The target is a DUF306 domain-containing protein from Paracoccaceae.

Target sequence: MFRLALILAMLAQPAAAQSLASRFTGIWRGDGIETGGTRWAMTLFLRPDGAVVDYPDFPCSAYWTLGSESDGRLFATEHLVAGRTLCADDLRVMIRSDGRQGLLIEWTYPDGSVSAVAQLARQ

The starting design is a 93-residue helical minibinder: DRELLRRLMAVLRALDDEVVDAVRRSGVDVDERRYRRMIELFEEIERIAEELLEEEGEGEEGERKEEELRRLIQEFLRAAFQIPARIAEALRR

All structures here are models of the two proteins together, and every binding outcome is a prediction drawn from them, not a measurement.

The binder lays its first and third helices against a surface formed mostly by the target's strands. On helix 1, Leu4 and Leu8 rest on target Tyr63, Val11 covers target Phe45 and the stretch from Asp49 to Val52, and Ala14 and Leu15 also meet Phe45. On helix 3, Arg70 and Ile73 lie against target Val81, and Gln74, Leu77, Arg78 and Phe81 continue across the face around target Ser61, Val52, Asp54 and Thr43. Each design below alters one binder residue and is compared with the reference, the best design up to that point, which is initially the starting design.

## Design 1: position 77

Changing Leu77 to Phe in helix 3 is predicted to weaken binding. Leucine sits on target Val52, while the larger ring also reaches Val53, Asp54 and Ser61. Meanwhile, binder Gln74 loses touch with target Ser61, and binder Phe81 with target Leu44. The added bulk may come at the expense of its neighbors' fit.

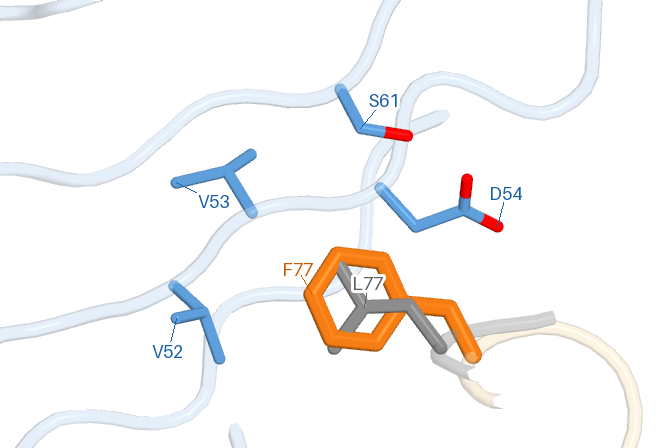
Leu77 to Phe beside target Val52, Val53, Asp54 and Ser61, with the old side chain in gray, the new one in orange and target residues in blue. In every panel, a dashed line is a polar contact in that particular model; the description keeps to bonds found in a majority of the models.

## Design 2: position 78

With Arg78 to Asn, the design is expected to be a much weaker binder. This helix 3 arginine forms a salt bridge with target Asp54 and hydrogen bonds to the backbone of Tyr55 and Phe58. Asparagine, short and uncharged, only grazes Asp54, so the likely cost is the loss of that whole polar network.

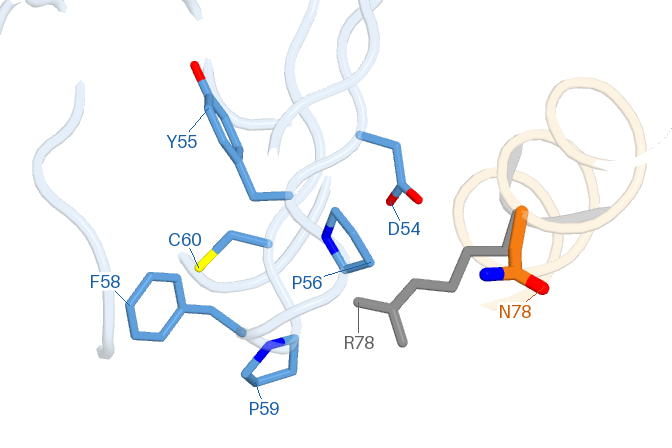
Arg78 to Asn near target Asp54, Tyr55 and Phe58.

## Design 3: position 7

Arg7 to Met, in helix 1, is expected to reduce affinity sharply. Arginine only brushes target Tyr63 and Thr65, whereas methionine settles against Tyr63. On helix 3, however, Arg70 loses a hydrogen bond to the backbone of target Val81, and Gln74 and Phe81 each lose some packing. The binder may sit differently, though the local contacts do not explain so large a drop.

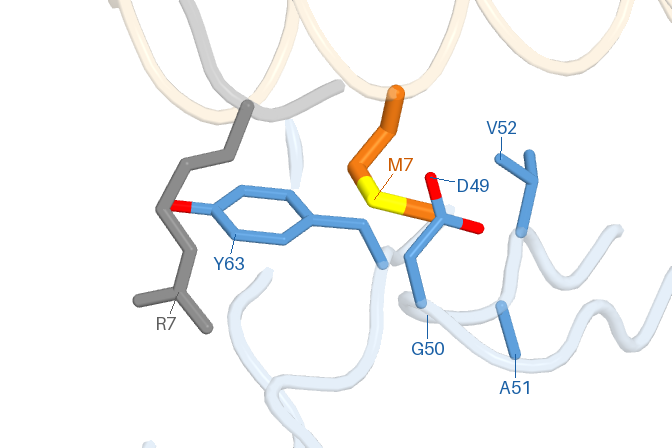
Arg7 to Met near target Val52 and Tyr63, with the old binder overlaid on the new pose.

## Design 4: position 74

Gln74 to Asp is predicted to impair binding severely. In helix 3, glutamine donates a hydrogen bond to the backbone of target Pro59 and lies against Pro59, Ser61 and Ala82. The aspartate design cannot be placed reliably on the target. A negative charge held close to backbone carbonyls and a partly nonpolar surface is a plausible cause.

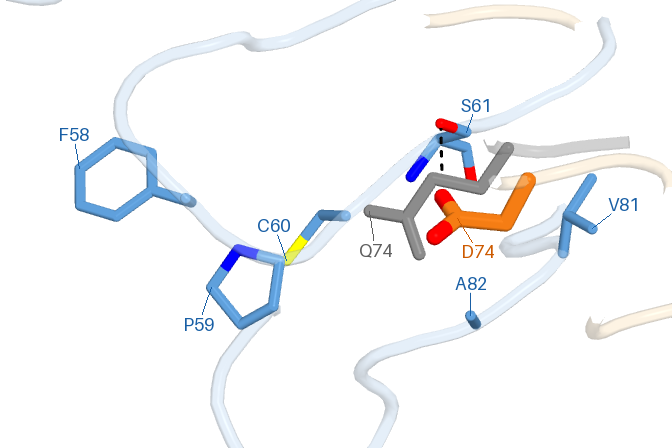
Gln74 to Asp near target Pro59, Ser61 and Ala82.

## Design 5: position 74

The change Gln74 to Asn is expected to hurt considerably. Asparagine keeps the contact with target Ala82 and hydrogen bonds to Ser61, but no longer reaches Pro59. Since it is neutral, charge cannot be the only difficulty here. A polar group on a short side chain may be awkward to accommodate, even when it finds a partner.

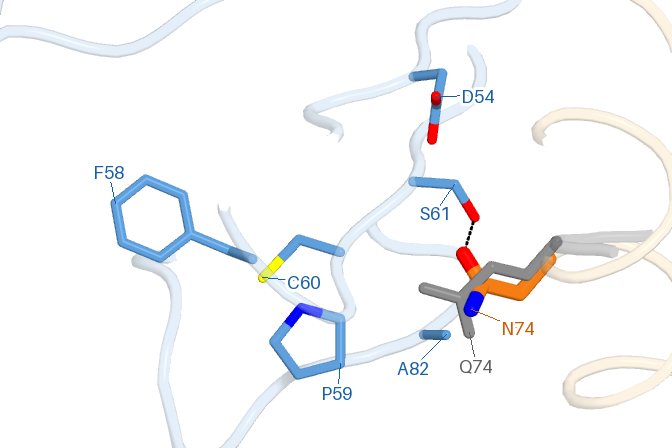
Gln74 to Asn beside target Pro59, Ser61 and Ala82.

## Design 6: position 81

A large loss of affinity is expected from Phe81 to Glu. This helix 3 phenylalanine lies across target Thr43, Leu44, Phe45 and Asp54, and its backbone hydrogen bonds to Arg29. With glutamate, no dependable bound arrangement emerges. The change probably removes important nonpolar packing while bringing a negative charge close to Asp54.

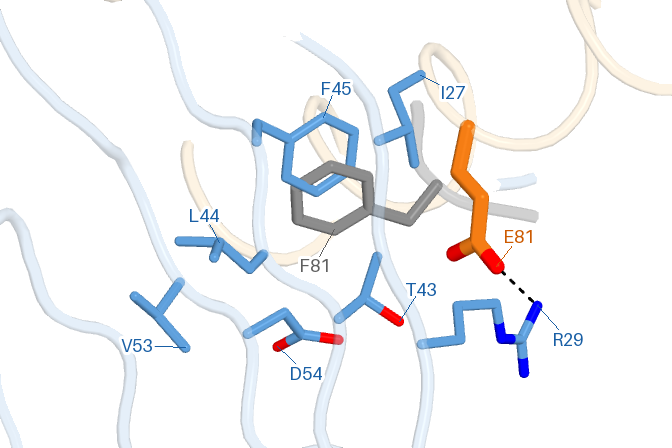
Phe81 to Glu among target Arg29, Thr43, Phe45 and Asp54.

## Design 7: position 77

Leu77 to Ser is predicted to weaken binding greatly. Where leucine covers target Val52, serine hardly reaches either Val52 or Ser61. Binder Gln74 also comes away from target Pro59 and Ser61, and Arg70 loses its hydrogen bond to target Val81. Taken with the phenylalanine result, this suggests a site suited to a medium-sized hydrophobic side chain.

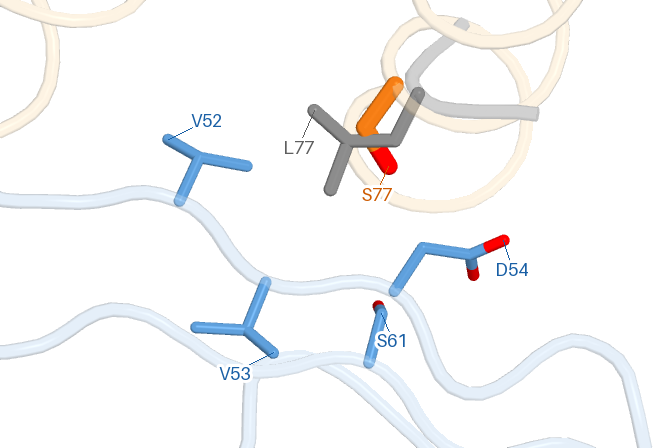
Leu77 to Ser near target Val52 and Ser61.

## Design 8: position 84

Pro84 to Asn, further along helix 3, is predicted to improve binding. Proline makes only glancing contact with target Ile27, whereas asparagine packs against it, although binder Phe81 gives up target Leu44. Proline also lacks the backbone NH needed for regular helical hydrogen bonding, so the gain could reflect a better-formed helix as well as the closer contact. This design becomes the reference.

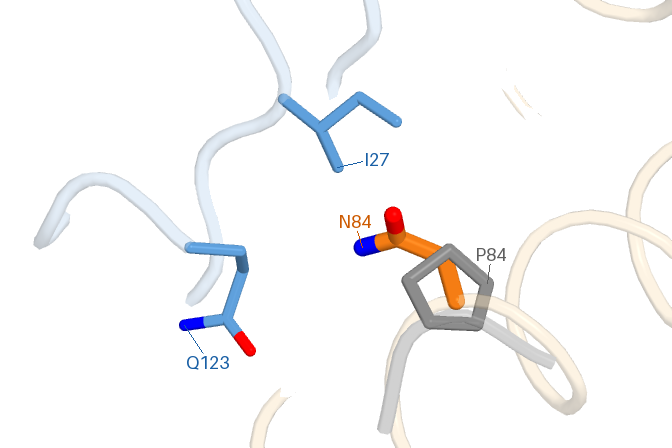
Pro84 to Asn near target Ile27 and Gln123.

## Design 9: position 39

Ile39 to Lys is expected to leave affinity about the same. The position lies in helix 2, and neither side chain makes lasting contact with the target, which probably explains why a new charge matters so little. The reference keeps isoleucine.

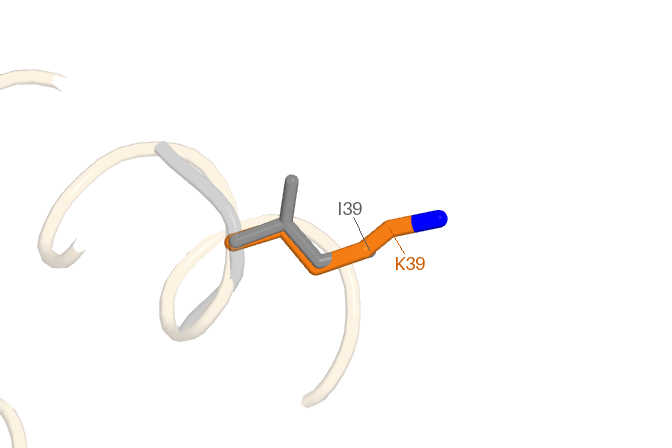
Ile39 to Lys, with no target residue near enough to be drawn.

## Design 10: position 81

The design carrying Phe81 to Trp is expected to be a far weaker binder. In the current reference, phenylalanine contacts target Ile27, Thr43, Phe45 and Asp54. Tryptophan retains only Phe45 and adds Arg29. Helix 1 shifts its contacts too: Val11 and Ala14 leave target Phe45, while Leu4, Arg7 and Leu12 pick up target His79, Tyr63 and Val52, respectively. The larger ring seems to fit poorly enough to reseat the binder.

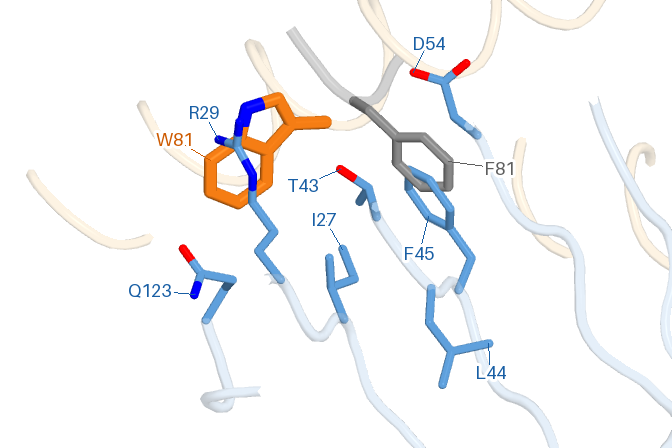
Phe81 to Trp among target Ile27, Arg29, Thr43, Phe45 and Asp54.

## Design 11: position 11

Little change in binding is predicted for Val11 to Ala in helix 1. Valine touches target Phe45 and the run from Asp49 to Val52, while alanine just skims Phe45, Val52 and Tyr63. The contacts do not explain this tolerance, a reminder that a well-connected residue need not be essential. Valine stays in the reference.

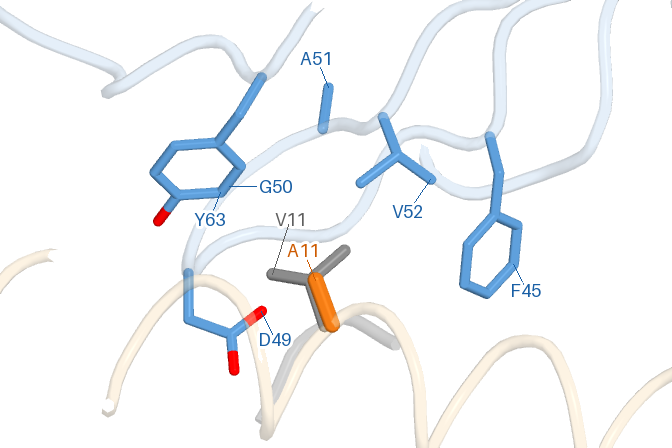
Val11 to Ala near target Phe45, Asp49, Gly50, Ala51 and Val52.

## Design 12: position 77

Leu77 to Phe, now made alongside Asn84, is expected to reduce affinity. The ring again extends beyond target Val52 to Asp54 and Ser61. This time binder Arg78 loses its hydrogen bond to target Tyr55, and binder Phe81 loses target Ile27. In both backgrounds, the extra bulk appears to disturb nearby residues on helix 3.

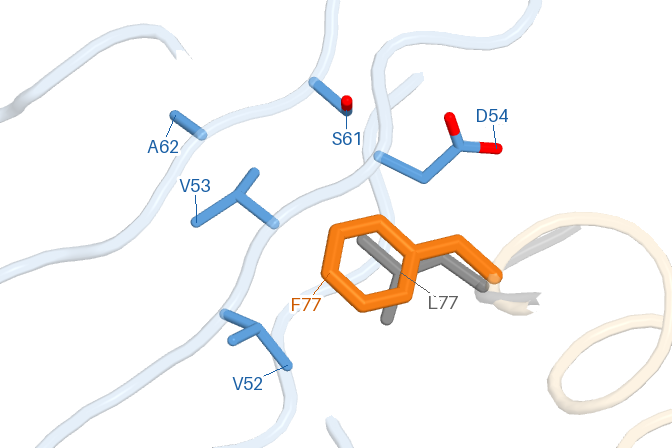
Leu77 to Phe beside target Val52, Asp54 and Ser61.

## Design 13: position 18

Glu18 to Pro is predicted to impair binding heavily. Glutamate has only marginal contact with target Ile27, yet the proline design yields no trustworthy placement. The likelier cause is in the binder's backbone, since a proline within helix 1 could bend or break the segment that faces target Phe45.

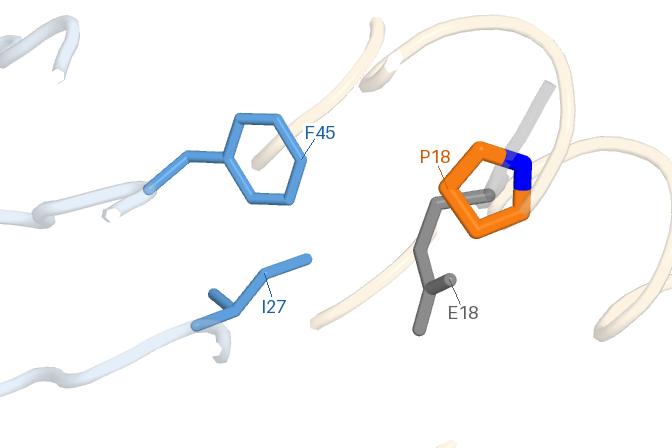
Glu18 to Pro near target Ile27 and Phe45, with the variant overlaid on the earlier design's pose.

## Design 14: position 15

Replacing Leu15 with Lys is expected to hurt a great deal. Leucine extends from helix 1 onto the ring of target Phe45, and with lysine the modeled position of the binder becomes uncertain. Burying a charged amine against this hydrophobic patch would probably cost water contacts that the target cannot replace.

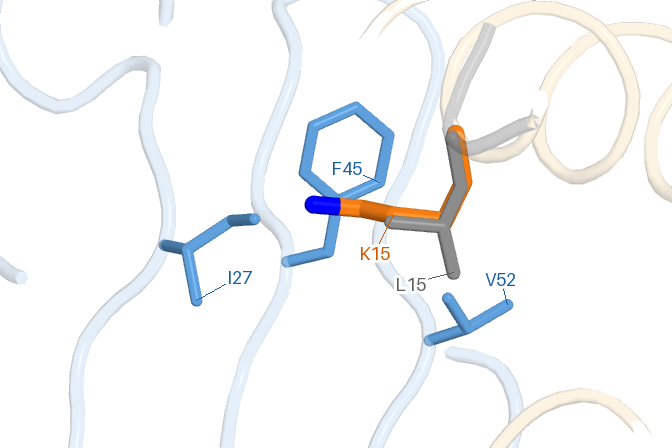
Leu15 to Lys near target Ile27, Phe45 and Val52, with the variant overlaid on the earlier design's pose.

## Design 15: position 74

Gln74 to Ala is predicted to strengthen binding. Glutamine's hydrogen bond to target Pro59 and its packing on Pro59 and Ala82 give way to light contact with Ser61, Val81 and Ala82. That hydrogen bond is therefore dispensable, at least with Asn84 present, and its loss is unlikely to explain the aspartate and asparagine results. Alanine favors helices more than either and has no polar group to bury, which may account for the difference. This design becomes the reference.

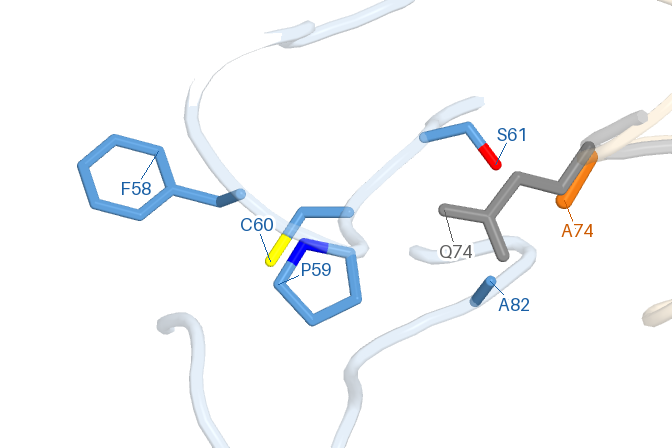
Gln74 to Ala near target Pro59, Ser61 and Ala82.

## Design 16: position 4

Leu4 to Met, near the start of helix 1, is expected neither to help nor to hurt appreciably. Both side chains rest on target Tyr63, and their similar size and nonpolar character seem to serve equally well. Leucine is retained.

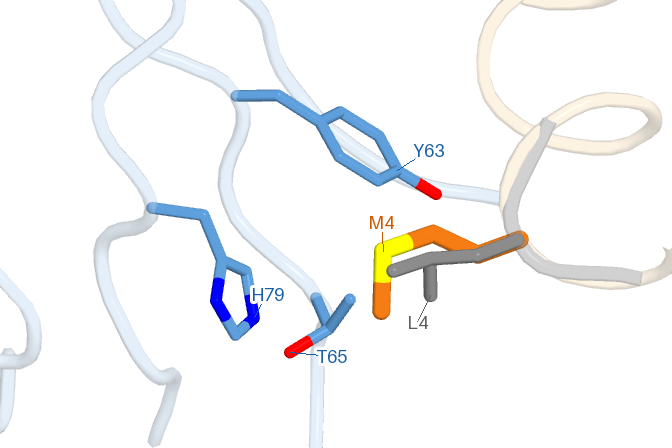
Leu4 to Met near target Tyr63, Thr65 and His79.

## Design 17: position 88

With Ala88 to Val, predicted affinity is essentially unchanged. Late in helix 3, alanine scarcely reaches target Gln123, while valine packs against it. Gln123 is the polar, final residue of the target chain and may offer little to a hydrophobic partner. The change is not carried forward.

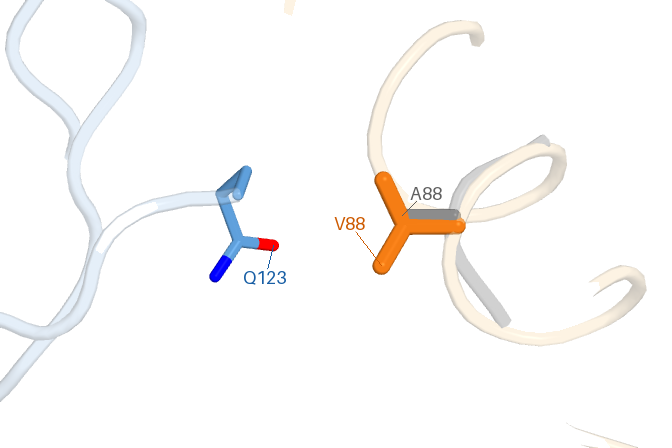
Ala88 to Val beside target Gln123.

## Design 18: position 31

Asp31 to Ser is predicted to have little effect on binding. This residue sits in a binder loop and has no persistent target contact before or after, so removing its charge appears immaterial to the interface. The reference keeps aspartate.

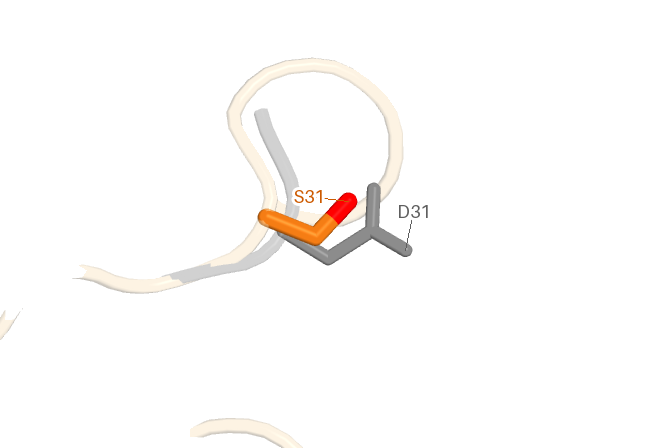
Asp31 to Ser, with no target residue close enough to appear.

## Design 19: position 84

Asn84 to Met is expected to give a binder of similar strength. Methionine keeps the packing on target Ile27, and its backbone hydrogen bonds to Gln123. Binder Ala88 also gains contact with Gln123, while Phe81 loses Ile27. Such different side chains faring alike suggests that the earlier gain came from removing proline or reaching Ile27, rather than from asparagine's amide. Asparagine stays.

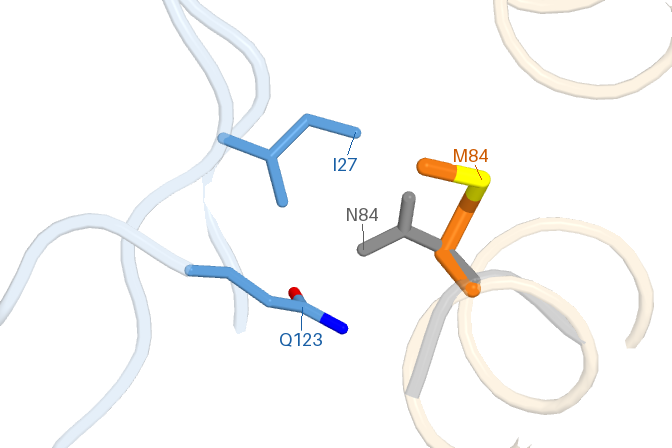
Asn84 to Met beside target Ile27 and Gln123.

## The final design

The best design overall is design 15, which combines Pro84 to Asn with Gln74 to Ala. It is expected to be a much stronger binder than the starting design, and its interface is modeled with confidence.

Final sequence: DRELLRRLMAVLRALDDEVVDAVRRSGVDVDERRYRRMIELFEEIERIAEELLEEEGEGEEGERKEEELRRLIAEFLRAAFQINARIAEALRR

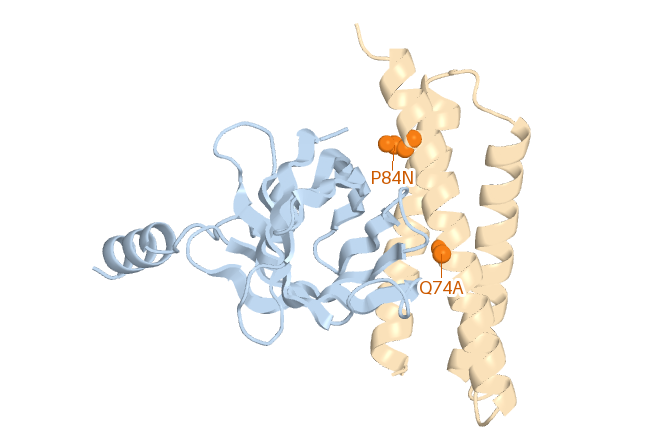
The final complex, with the target in pale blue, the binder in pale orange and the side chains that differ from the start as orange spheres.

## What the target wants

The predictions favor a hydrophobic center over target Phe45 and Val52, supplied by binder Leu15, Leu77 and Phe81, next to an Arg78 that reaches target Asp54 and the backbone of Tyr55 and Phe58. Size appears to matter as much as character: leucine is preferred to phenylalanine or serine at position 77, and phenylalanine to tryptophan at 81. At binder position 74, small nonpolar alanine does best among the residues tried. At 84, asparagine or methionine against target Ile27 is favored over proline.

The models accept methionine at binder position 4, alanine at 11, valine at 88 and the changes tried away from the interface at 31 and 39, all without clear gain. They disfavor lysine at 15, glutamate at 81, short polar side chains at 74, 77 or 78, and proline within helix 1 at 18. They also favor keeping Arg7 over methionine, even though that arginine makes little direct contact with the target.